# Antibody replacements against ribosomal protein uL23

The target is large ribosomal subunit protein uL23 from the DPANN group, or possibly one domain of it: MEPYKVIKNPLSTEKAVRLMESENKLLFVVDQKAGKVEVKEAIEKLFSVKVVKVNILNDVKGRKKAYVKLSHETPAIDVATELGLM

The starting antibody Fv, numbered sequentially along each chain: VH: EVQLVESGGGVVQPGRSLRLSCAASGFKFSLFAMHWVRQAPGKGLEWVAVILGGGTDTYYADSVKGRFTISRDNSKSTLYLQMNNLRAEDTAVYYCARDSGSLSSSDHFFGFVLDYWGQGTLVTVSS VL: QSVLTQPPSVSAAPGQKVTISCSGSSSNIGANVVSWYQQLPGTAPKLLIYDNSKRASGIPDRFSGSKSGTSATLGITGLQTGDEADYYCGTWDDSRPQAVFGGGTKLTVL

Modelled complex:
Amino acid sequence: MEPYKVIKNPLSTEKAVRLMESENKLLFVVDQKAGKVEVKEAIEKLFSVKVVKVNILNDVKGRKKAYVKLSHETPAIDVATELGLM
Amino acid sequence: EVQLVESGGGVVQPGRSLRLSCAASGFKFSLFAMHWVRQAPGKGLEWVAVILGGGTDTYYADSVKGRFTISRDNSKSTLYLQMNNLRAEDTAVYYCARDSGSLSSSDHFFGFVLDYWGQGTLVTVSS
Amino acid sequence: QSVLTQPPSVSAAPGQKVTISCSGSSSNIGANVVSWYQQLPGTAPKLLIYDNSKRASGIPDRFSGSKSGTSATLGITGLQTGDEADYYCGTWDDSRPQAVFGGGTKLTVL
Repeated sequence: MEPYKVIKNPLSTEKAVRLMESENKLLFVVDQKAGKVEVKEAIEKLFSVKVVKVNILNDVKGRKKAYVKLSHETPAIDVATELGLM
Repeated sequence: EVQLVESGGGVVQPGRSLRLSCAASGFKFSLFAMHWVRQAPGKGLEWVAVILGGGTDTYYADSVKGRFTISRDNSKSTLYLQMNNLRAEDTAVYYCARDSGSLSSSDHFFGFVLDYWGQGTLVTVSS
Repeated sequence: QSVLTQPPSVSAAPGQKVTISCSGSSSNIGANVVSWYQQLPGTAPKLLIYDNSKRASGIPDRFSGSKSGTSATLGITGLQTGDEADYYCGTWDDSRPQAVFGGGTKLTVL
């Protein structure tokens, strides 16, 4: 699956911002067929960043969310700022 | 401020090669997909190629597949276009452009959104 | 021949309005967001509209965009002589996969 089909959109809620700061994580809505491996590969292909961990859950509205932890060398807040999420 | 400056254009004979460069500054280059777009004299825009931020994924227009190679050096914040076996129809101004997918949609992360463009570099292929 | 079809030219008087159409298919406009670009004479293109209908920074609200099905439309109201330019639609085409532009529309303000 093409990287740009795996990752649908970032989330910038208050919870998402707290996770950027406290856990070095970015949150994305992802394709329903995407797993942890596909999300990690897509993020690393879209951006030159190192992903250390991906957790996935479905919310009550049926959206698939991915919690993407970046390596400490790449602060999530800096990535979010450059992408215009903050 | 975001700046993109193309270089490497010139006059070359058909069948020869040229390498274009695009120096980027004012943003974290490695987080953005980068494109080449060309415009033949008096003609419209023609998309040429894209390379994603990670540097391994590329896509090309049919008119240049097998002849052109897009690449990037994220450590130098520089985008390249290697143009081989040039033809008269490759004569154009070549622009580099940043794709700011993050501006595009609450529903789509990757949009085709060229938010900053260079001034272009002219390539003339003539015998 | 462009994958996306635009009228070659449109014209109207200062103060009036025009629309510029962009016709595509289910694999491009039907599947992906549309952006619009303005190219003033002798200059590089600049982004006007992204995400179908959102204005780029610094673009006045007399520029608008919309998308329906496999077609997109750029609207310009309160035409000014400085709006005289070429206008392009662009999107991603999933079936190629490639980015594609329309052939461009020359706006003349008379």

All structures and binding changes here are computational predictions, not experimental observations.

## Heavy-chain G54T

What happens when Gly54 in CDR-H2 becomes threonine?

The modelled interface deteriorates, so the template, meaning the best design so far, remains the starting antibody. Thr54 keeps glycine's backbone hydrogen bond to target Lys45 and adds packing on Lys45 and Ser48. Heavy-chain Gly53 also gains a backbone bond to Lys45, while heavy-chain Ser30 loses its bond to Ser48. A branched side chain may strain this close-fitting loop.

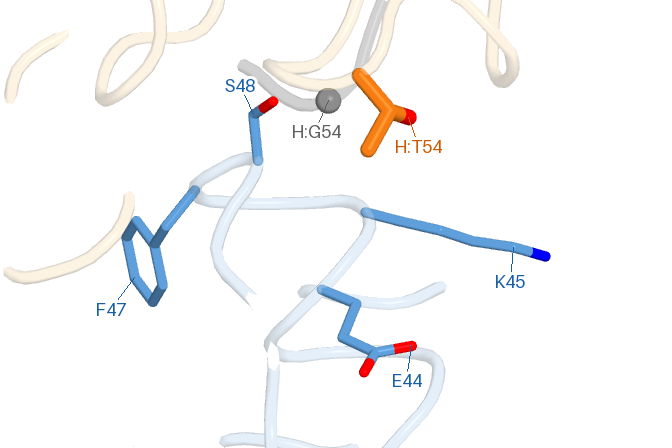
Heavy-chain G54T near target Lys45 and Ser48, with the old side chain gray, the new one orange and target residues blue. Only one of the repeated predictions is pictured each time, with dashes for its possible hydrogen bonds; only those that persist from model to model count as bonds in the text.

## Heavy-chain F27Y

Does a hydroxyl on Phe27 in CDR-H1 matter?

The modelled interface is essentially unchanged, and the template stays. Either ring only grazes target Glu82. The Ser30 bond disappears here too, suggesting that its loss alone does not explain the previous trial.

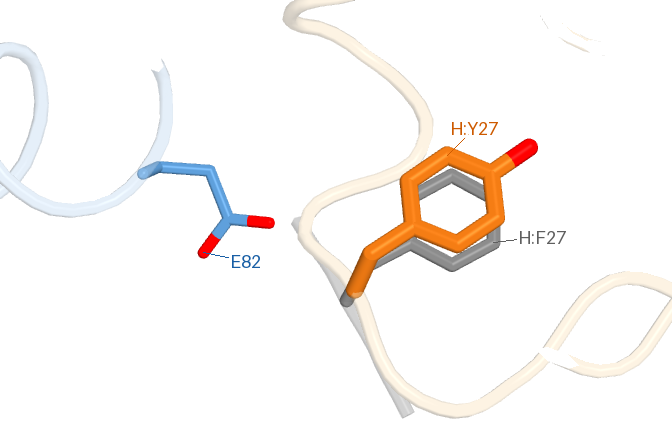
Heavy-chain F27Y beside target Glu82.

## Heavy-chain S100N

How does asparagine fare in place of Ser100 in CDR-H3?

It improves the modelled interface and enters the template. Serine has no steady target contact, whereas Asn100 hydrogen-bonds to the backbone of target Leu83, probably because its amide reaches farther. Heavy-chain Asp57 also gains a salt bridge with target Lys45.

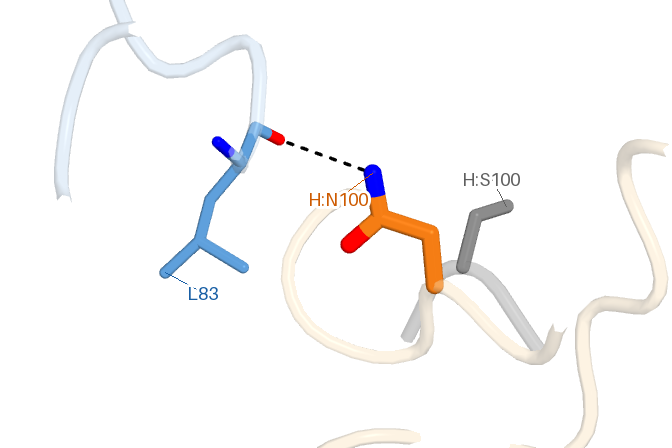
Heavy-chain S100N beside target Leu83.

## Heavy-chain S102A

What follows from removing the hydroxyl of Ser102 in CDR-H3?

The modelled interface improves, and Ala102 is carried forward. Serine both packs on target Leu83 and hydrogen-bonds to its backbone; alanine keeps the packing without the bond. Burying a hydroxyl costs it its contacts with water, so a plain methyl may suit this hydrophobic spot better.

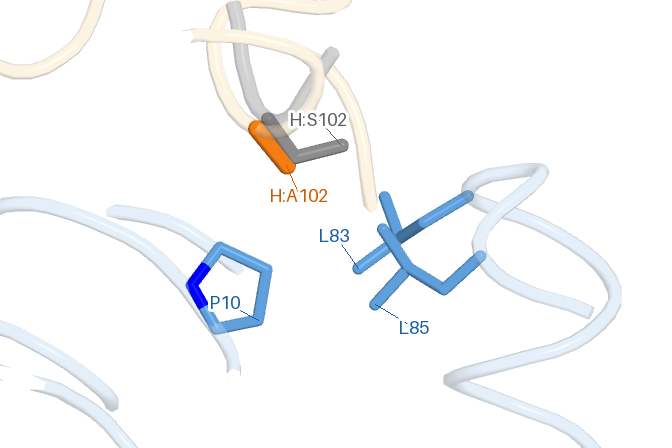
Heavy-chain S102A with target Pro10, Leu83 and Leu85.

## Heavy-chain F109Y

How does tyrosine compare with Phe109 in CDR-H3?

The modelled interface holds level, and phenylalanine stays. Both rings pack on target Lys5 and Lys8, and the hydroxyl finds no steady partner. Heavy-chain Tyr59 loses a hydrogen bond to target Glu2 at no evident cost.

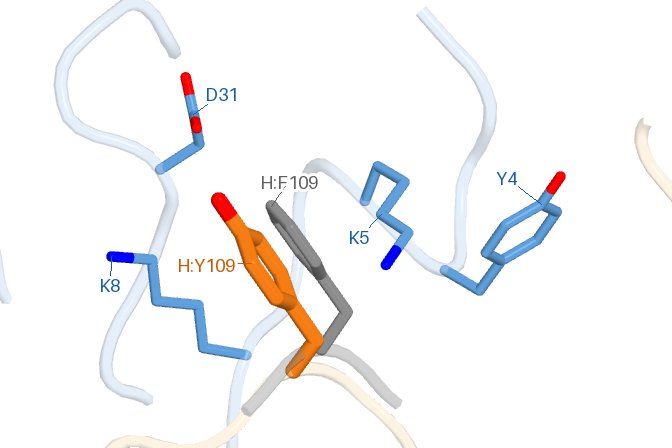
Heavy-chain F109Y with target Tyr4, Lys5 and Lys8.

## Heavy-chain L31A

What if Leu31 in CDR-H1 shrinks to alanine?

The modelled interface deteriorates sharply, and the replacement is dropped. Leucine packs on target Phe47, Val79 and Glu82. The variant cannot be placed reliably on the target, so its contacts are unknown, but a methyl would probably leave this largely hydrophobic patch unfilled.

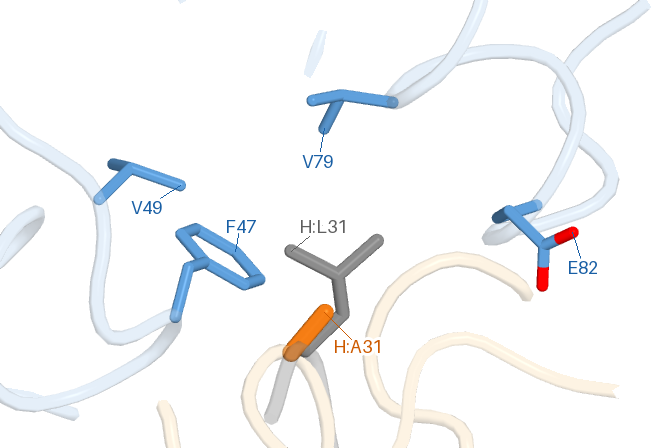
Heavy-chain L31A, laid onto the template's pose, with target Phe47, Val79 and Glu82.

## Heavy-chain F32Y

What does tyrosine do at Phe32 in CDR-H1?

The modelled interface deteriorates, so the template keeps phenylalanine. Phe32 packs on target Leu83. Tyr32 retains that contact, packs on Glu82 and hydrogen-bonds to both its side chain and backbone. The extra contacts do not explain the decline, though stripping water from these polar groups may cost more than the bonds return.

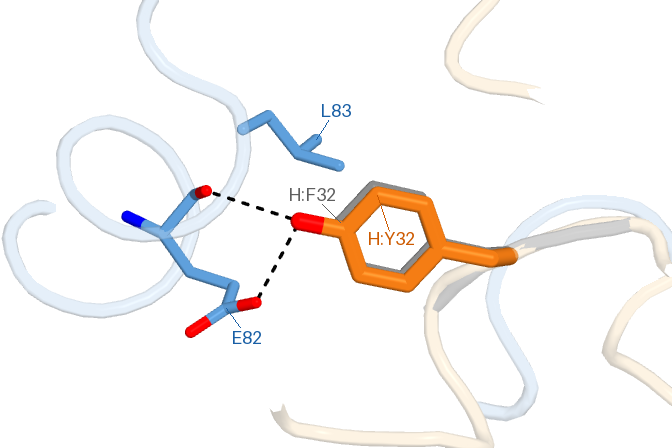
Heavy-chain F32Y with target Glu82 and Leu83.

## Heavy-chain L52K

What is the effect of lysine at Leu52 in CDR-H2?

A steep deterioration of the modelled interface rules it out. Leucine packs on target Pro3, while the variant has no dependable binding orientation. Lysine plausibly brings a charge into a nonpolar contact, close to the like charge of target Lys45.

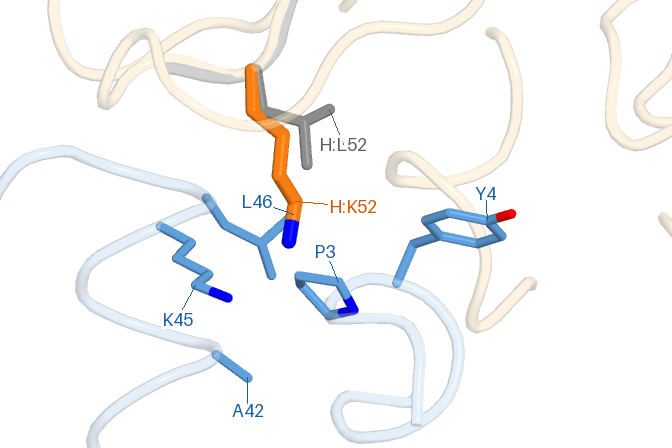
Heavy-chain L52K, laid onto the template's pose, with target Pro3, Lys45 and Leu46.

## Heavy-chain G53S

How does the design respond to serine at Gly53 in CDR-H2?

The modelled interface deteriorates greatly, and glycine stays. Gly53 bonds backbone to backbone with target Leu46. Serine instead uses its side chain to bond to that backbone and packs on Phe47 and Ser48, while heavy-chain Tyr59 loses its packing on target Glu2. Even a small side chain seems to disrupt the close approach of the two backbones.

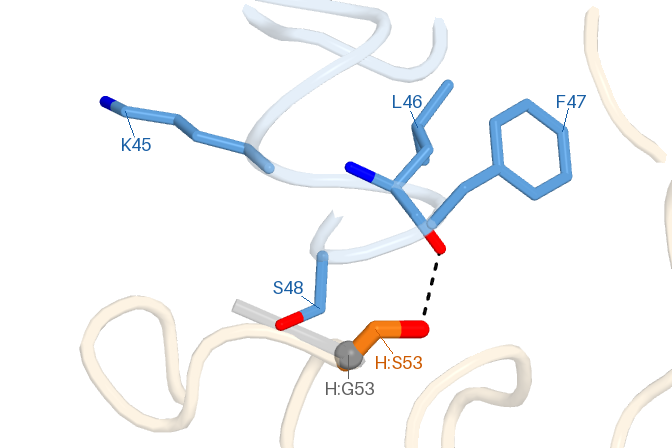
Heavy-chain G53S with target Leu46, Phe47 and Ser48.

## Heavy-chain L31M

How does methionine compare with Leu31?

Here the modelled interface deteriorates, though less than with alanine, and leucine is kept. Met31 still packs on target Val79 and Glu82 but trades Phe47 for Leu83, and heavy-chain Phe32 gains packing on Glu82. Together, the two trials suggest that this site needs both hydrophobic bulk and a shape that meets Phe47.

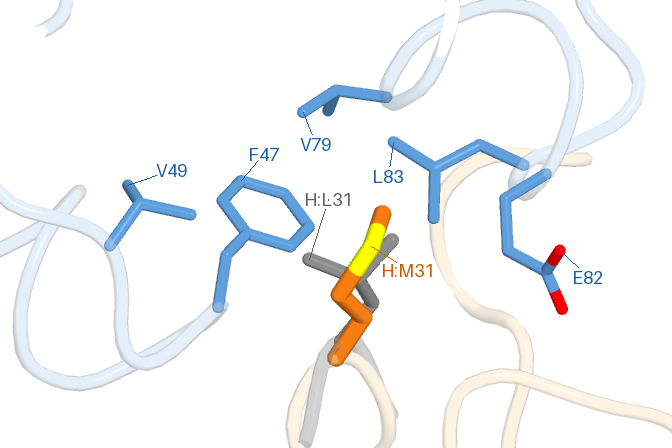
Heavy-chain L31M with target Phe47, Val79, Glu82 and Leu83.

## Light-chain P97K

What comes of exchanging Pro97 in CDR-L3 for lysine?

The modelled interface improves, and Lys97 joins the template. Proline only brushes target Tyr4, whereas lysine packs on target Glu2 and forms a salt bridge with it. That charge pairing likely outweighs the hydrogen bond that heavy-chain Tyr59 loses to the same glutamate.

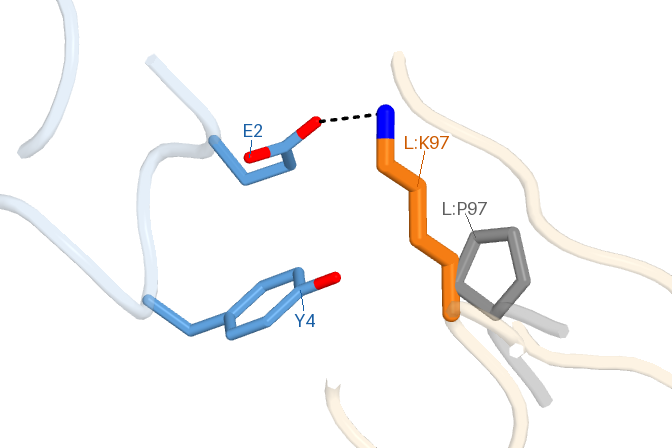
Light-chain P97K with target Glu2 and Tyr4.

## Heavy-chain D107G

What happens when Asp107 in CDR-H3 loses its side chain?

There is no appreciable change in the modelled interface, and aspartate stays. Asp107 skims target Asn9 and Arg63; glycine skims Lys8 and Asn9. Heavy-chain Phe109 moves from target Lys5 to Ile7 and Pro10 and takes over the backbone bond to Lys8 from heavy-chain Phe110, which also loses target Leu46. These exchanges appear to balance.

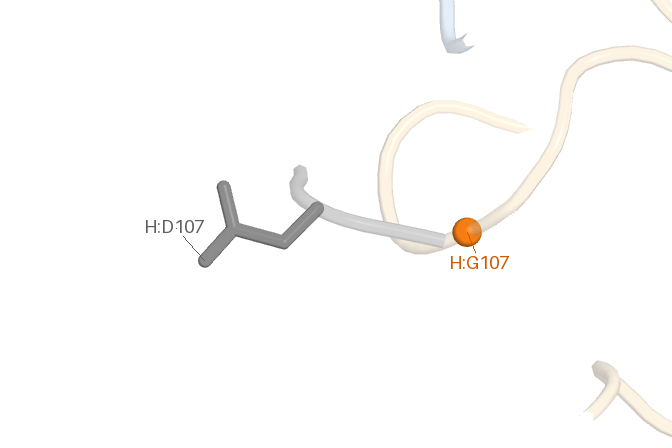
Heavy-chain D107G, with the old binder laid onto the new pose and no target residue close enough to draw.

## Light-chain A31E

Does glutamate at Ala31 in CDR-L1 make a difference?

The modelled interface stays much the same, as does the template. Neither residue contacts the target steadily, so the new charge has no partner. Heavy-chain Phe110 gains a backbone bond to target Ile7 without evident benefit.

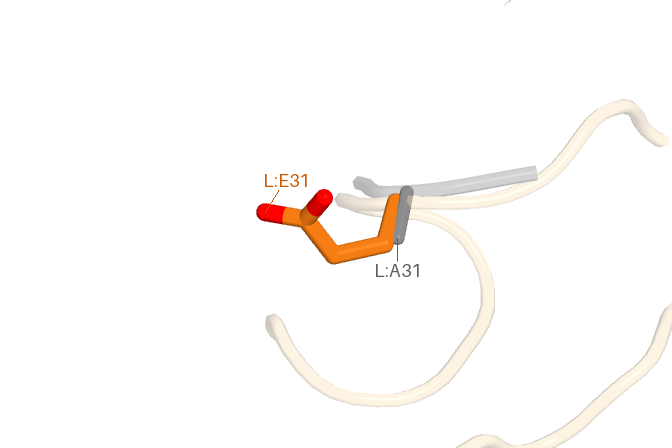
Light-chain A31E, with no target residue close enough to draw.

## Heavy-chain F109I

What if Phe109 becomes isoleucine?

The modelled interface neither improves nor deteriorates, so phenylalanine remains. Where the ring packs on target Lys5 and Lys8, Ile109 packs on target Ile7, Pro10, Phe28, Leu46 and Phe47 and bonds to the Lys8 backbone. Heavy-chain Phe110 gives up its Lys8 bond and Leu46 contact, so one residue seems largely to displace the other. Elsewhere in the heavy chain, Tyr59 regains its bond to target Glu2, Leu103 meets target Gly84 and Asp57 loses its salt bridge.

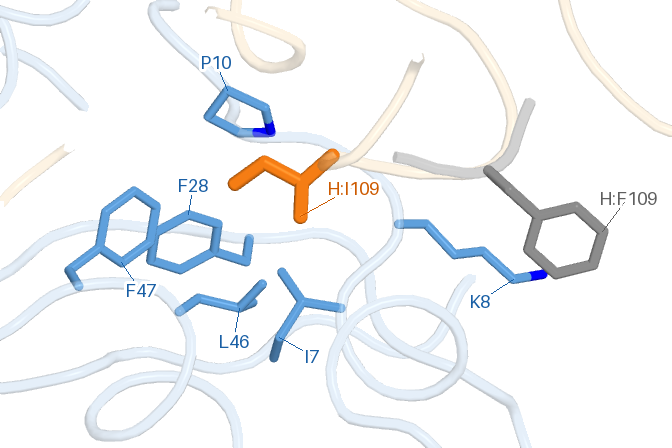
Heavy-chain F109I, with the old binder laid onto the new pose, among target Ile7, Lys8, Pro10, Phe28, Leu46 and Phe47.

## Heavy-chain F27R

How does arginine fare at Phe27?

The modelled interface deteriorates, and the replacement is discarded. Unlike the ring, Arg27 packs on target Glu82 and forms a salt bridge with it. Heavy-chain Leu31 gains contact with target Leu83, but heavy-chain Lys28 loses its backbone bond to Glu82. Since tyrosine is tolerated, an aromatic ring may help hold this loop in shape.

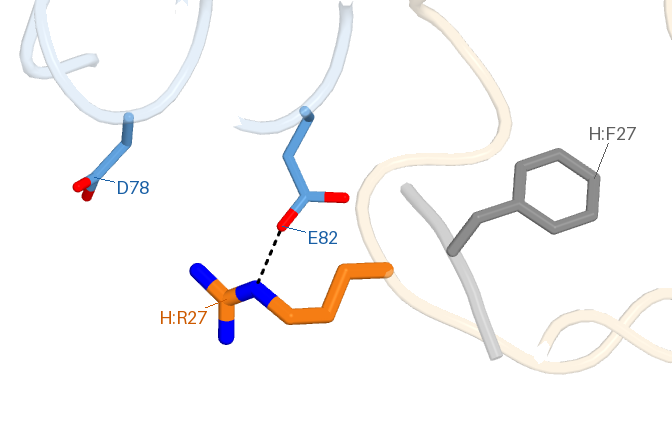
Heavy-chain F27R with target Asp78 and Glu82.

## Heavy-chain G53Y

What does tyrosine do in place of Gly53?

The modelled interface deteriorates severely, and glycine is retained. No trustworthy placement of the variant emerges. Taken with the serine trial, this suggests that the backbone bond to target Leu46 leaves little room for a side chain.

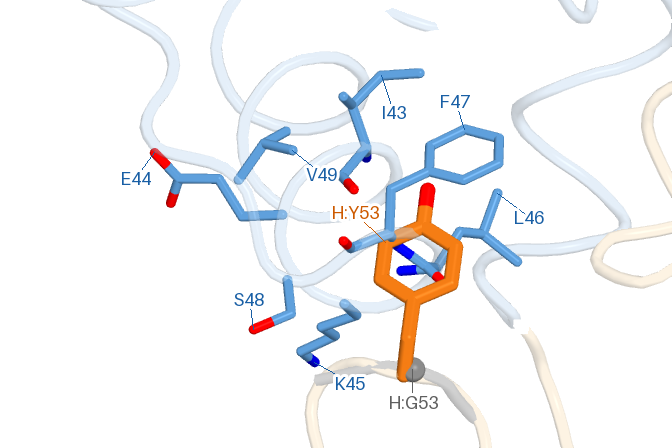
Heavy-chain G53Y, laid onto the template's pose, with target Lys45, Leu46, Phe47 and Ser48.

## Heavy-chain D107Y

And what about tyrosine at Asp107?

It leaves the modelled interface about where it was and is not adopted. Aspartate's glancing contacts give way to an equally faint one with target Lys8, and heavy-chain Phe109 stops packing on that lysine. With aspartate, glycine and tyrosine faring alike, this position appears peripheral.

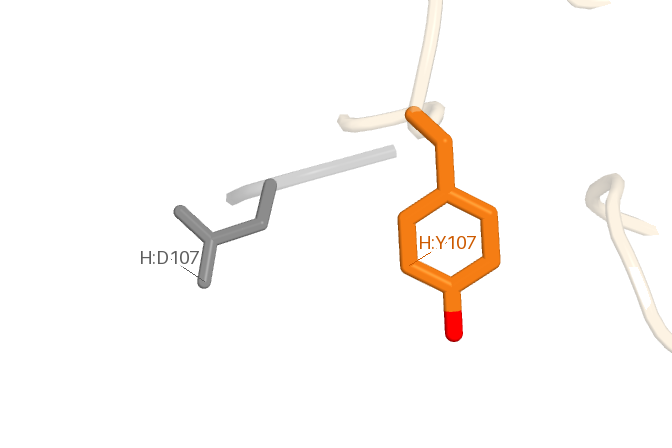
Heavy-chain D107Y, with the old binder laid onto the new pose and no target residue close enough to draw.

## The final design

The best design carries heavy-chain S100N+S102A and light-chain P97K. Its modelled interface is confidently placed and greatly improved over the start.

Its sequence: VH: EVQLVESGGGVVQPGRSLRLSCAASGFKFSLFAMHWVRQAPGKGLEWVAVILGGGTDTYYADSVKGRFTISRDNSKSTLYLQMNNLRAEDTAVYYCARDNGALSSSDHFFGFVLDYWGQGTLVTVSS VL: QSVLTQPPSVSAAPGQKVTISCSGSSSNIGANVVSWYQQLPGTAPKLLIYDNSKRASGIPDRFSGSKSGTSATLGITGLQTGDEADYYCGTWDDSRKQAVFGGGTKLTVL

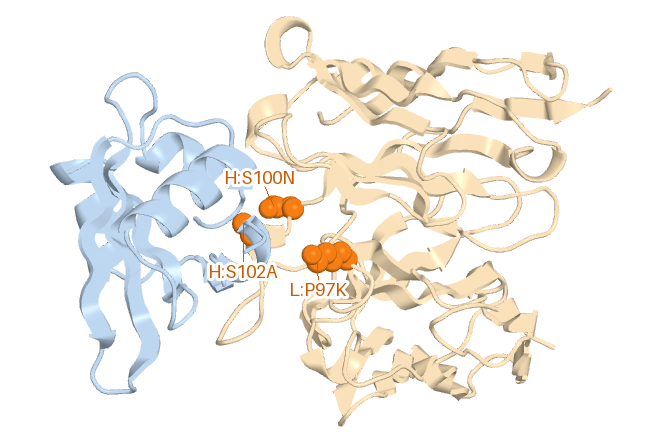
The final complex, with the target pale blue, the binder pale orange and side chains that differ from the start as orange spheres.

## What this target wants

The predictions favor hydrophobic packing from heavy-chain Leu31 on target Phe47 and Val79, and from heavy-chain Leu52 on target Pro3. They favor glycine at heavy-chain 53 and 54, where the backbone pairs with target Leu46 and Lys45. Around target Leu83, the preferred heavy-chain residues are phenylalanine at 32, alanine at 102 and asparagine at 100 to reach the backbone. Target Glu2 rewards a lysine at light-chain 97.

Heavy-chain Phe110 and Tyr59 and light-chain Trp92 surround target Tyr4, while heavy-chain Asp57 and light-chain Asp94 pair with target Lys45 and Lys5, though no trial tests these residues. Heavy-chain 107 and 109 and light-chain 31 tolerate the replacements tried.

In the heavy chain, the predictions argue against side chains at 53 and 54, alanine or methionine at 31, lysine at 52, and replacing the phenylalanines at 27 or 32 with arginine or tyrosine, respectively, despite the polar bonds these make to target Glu82.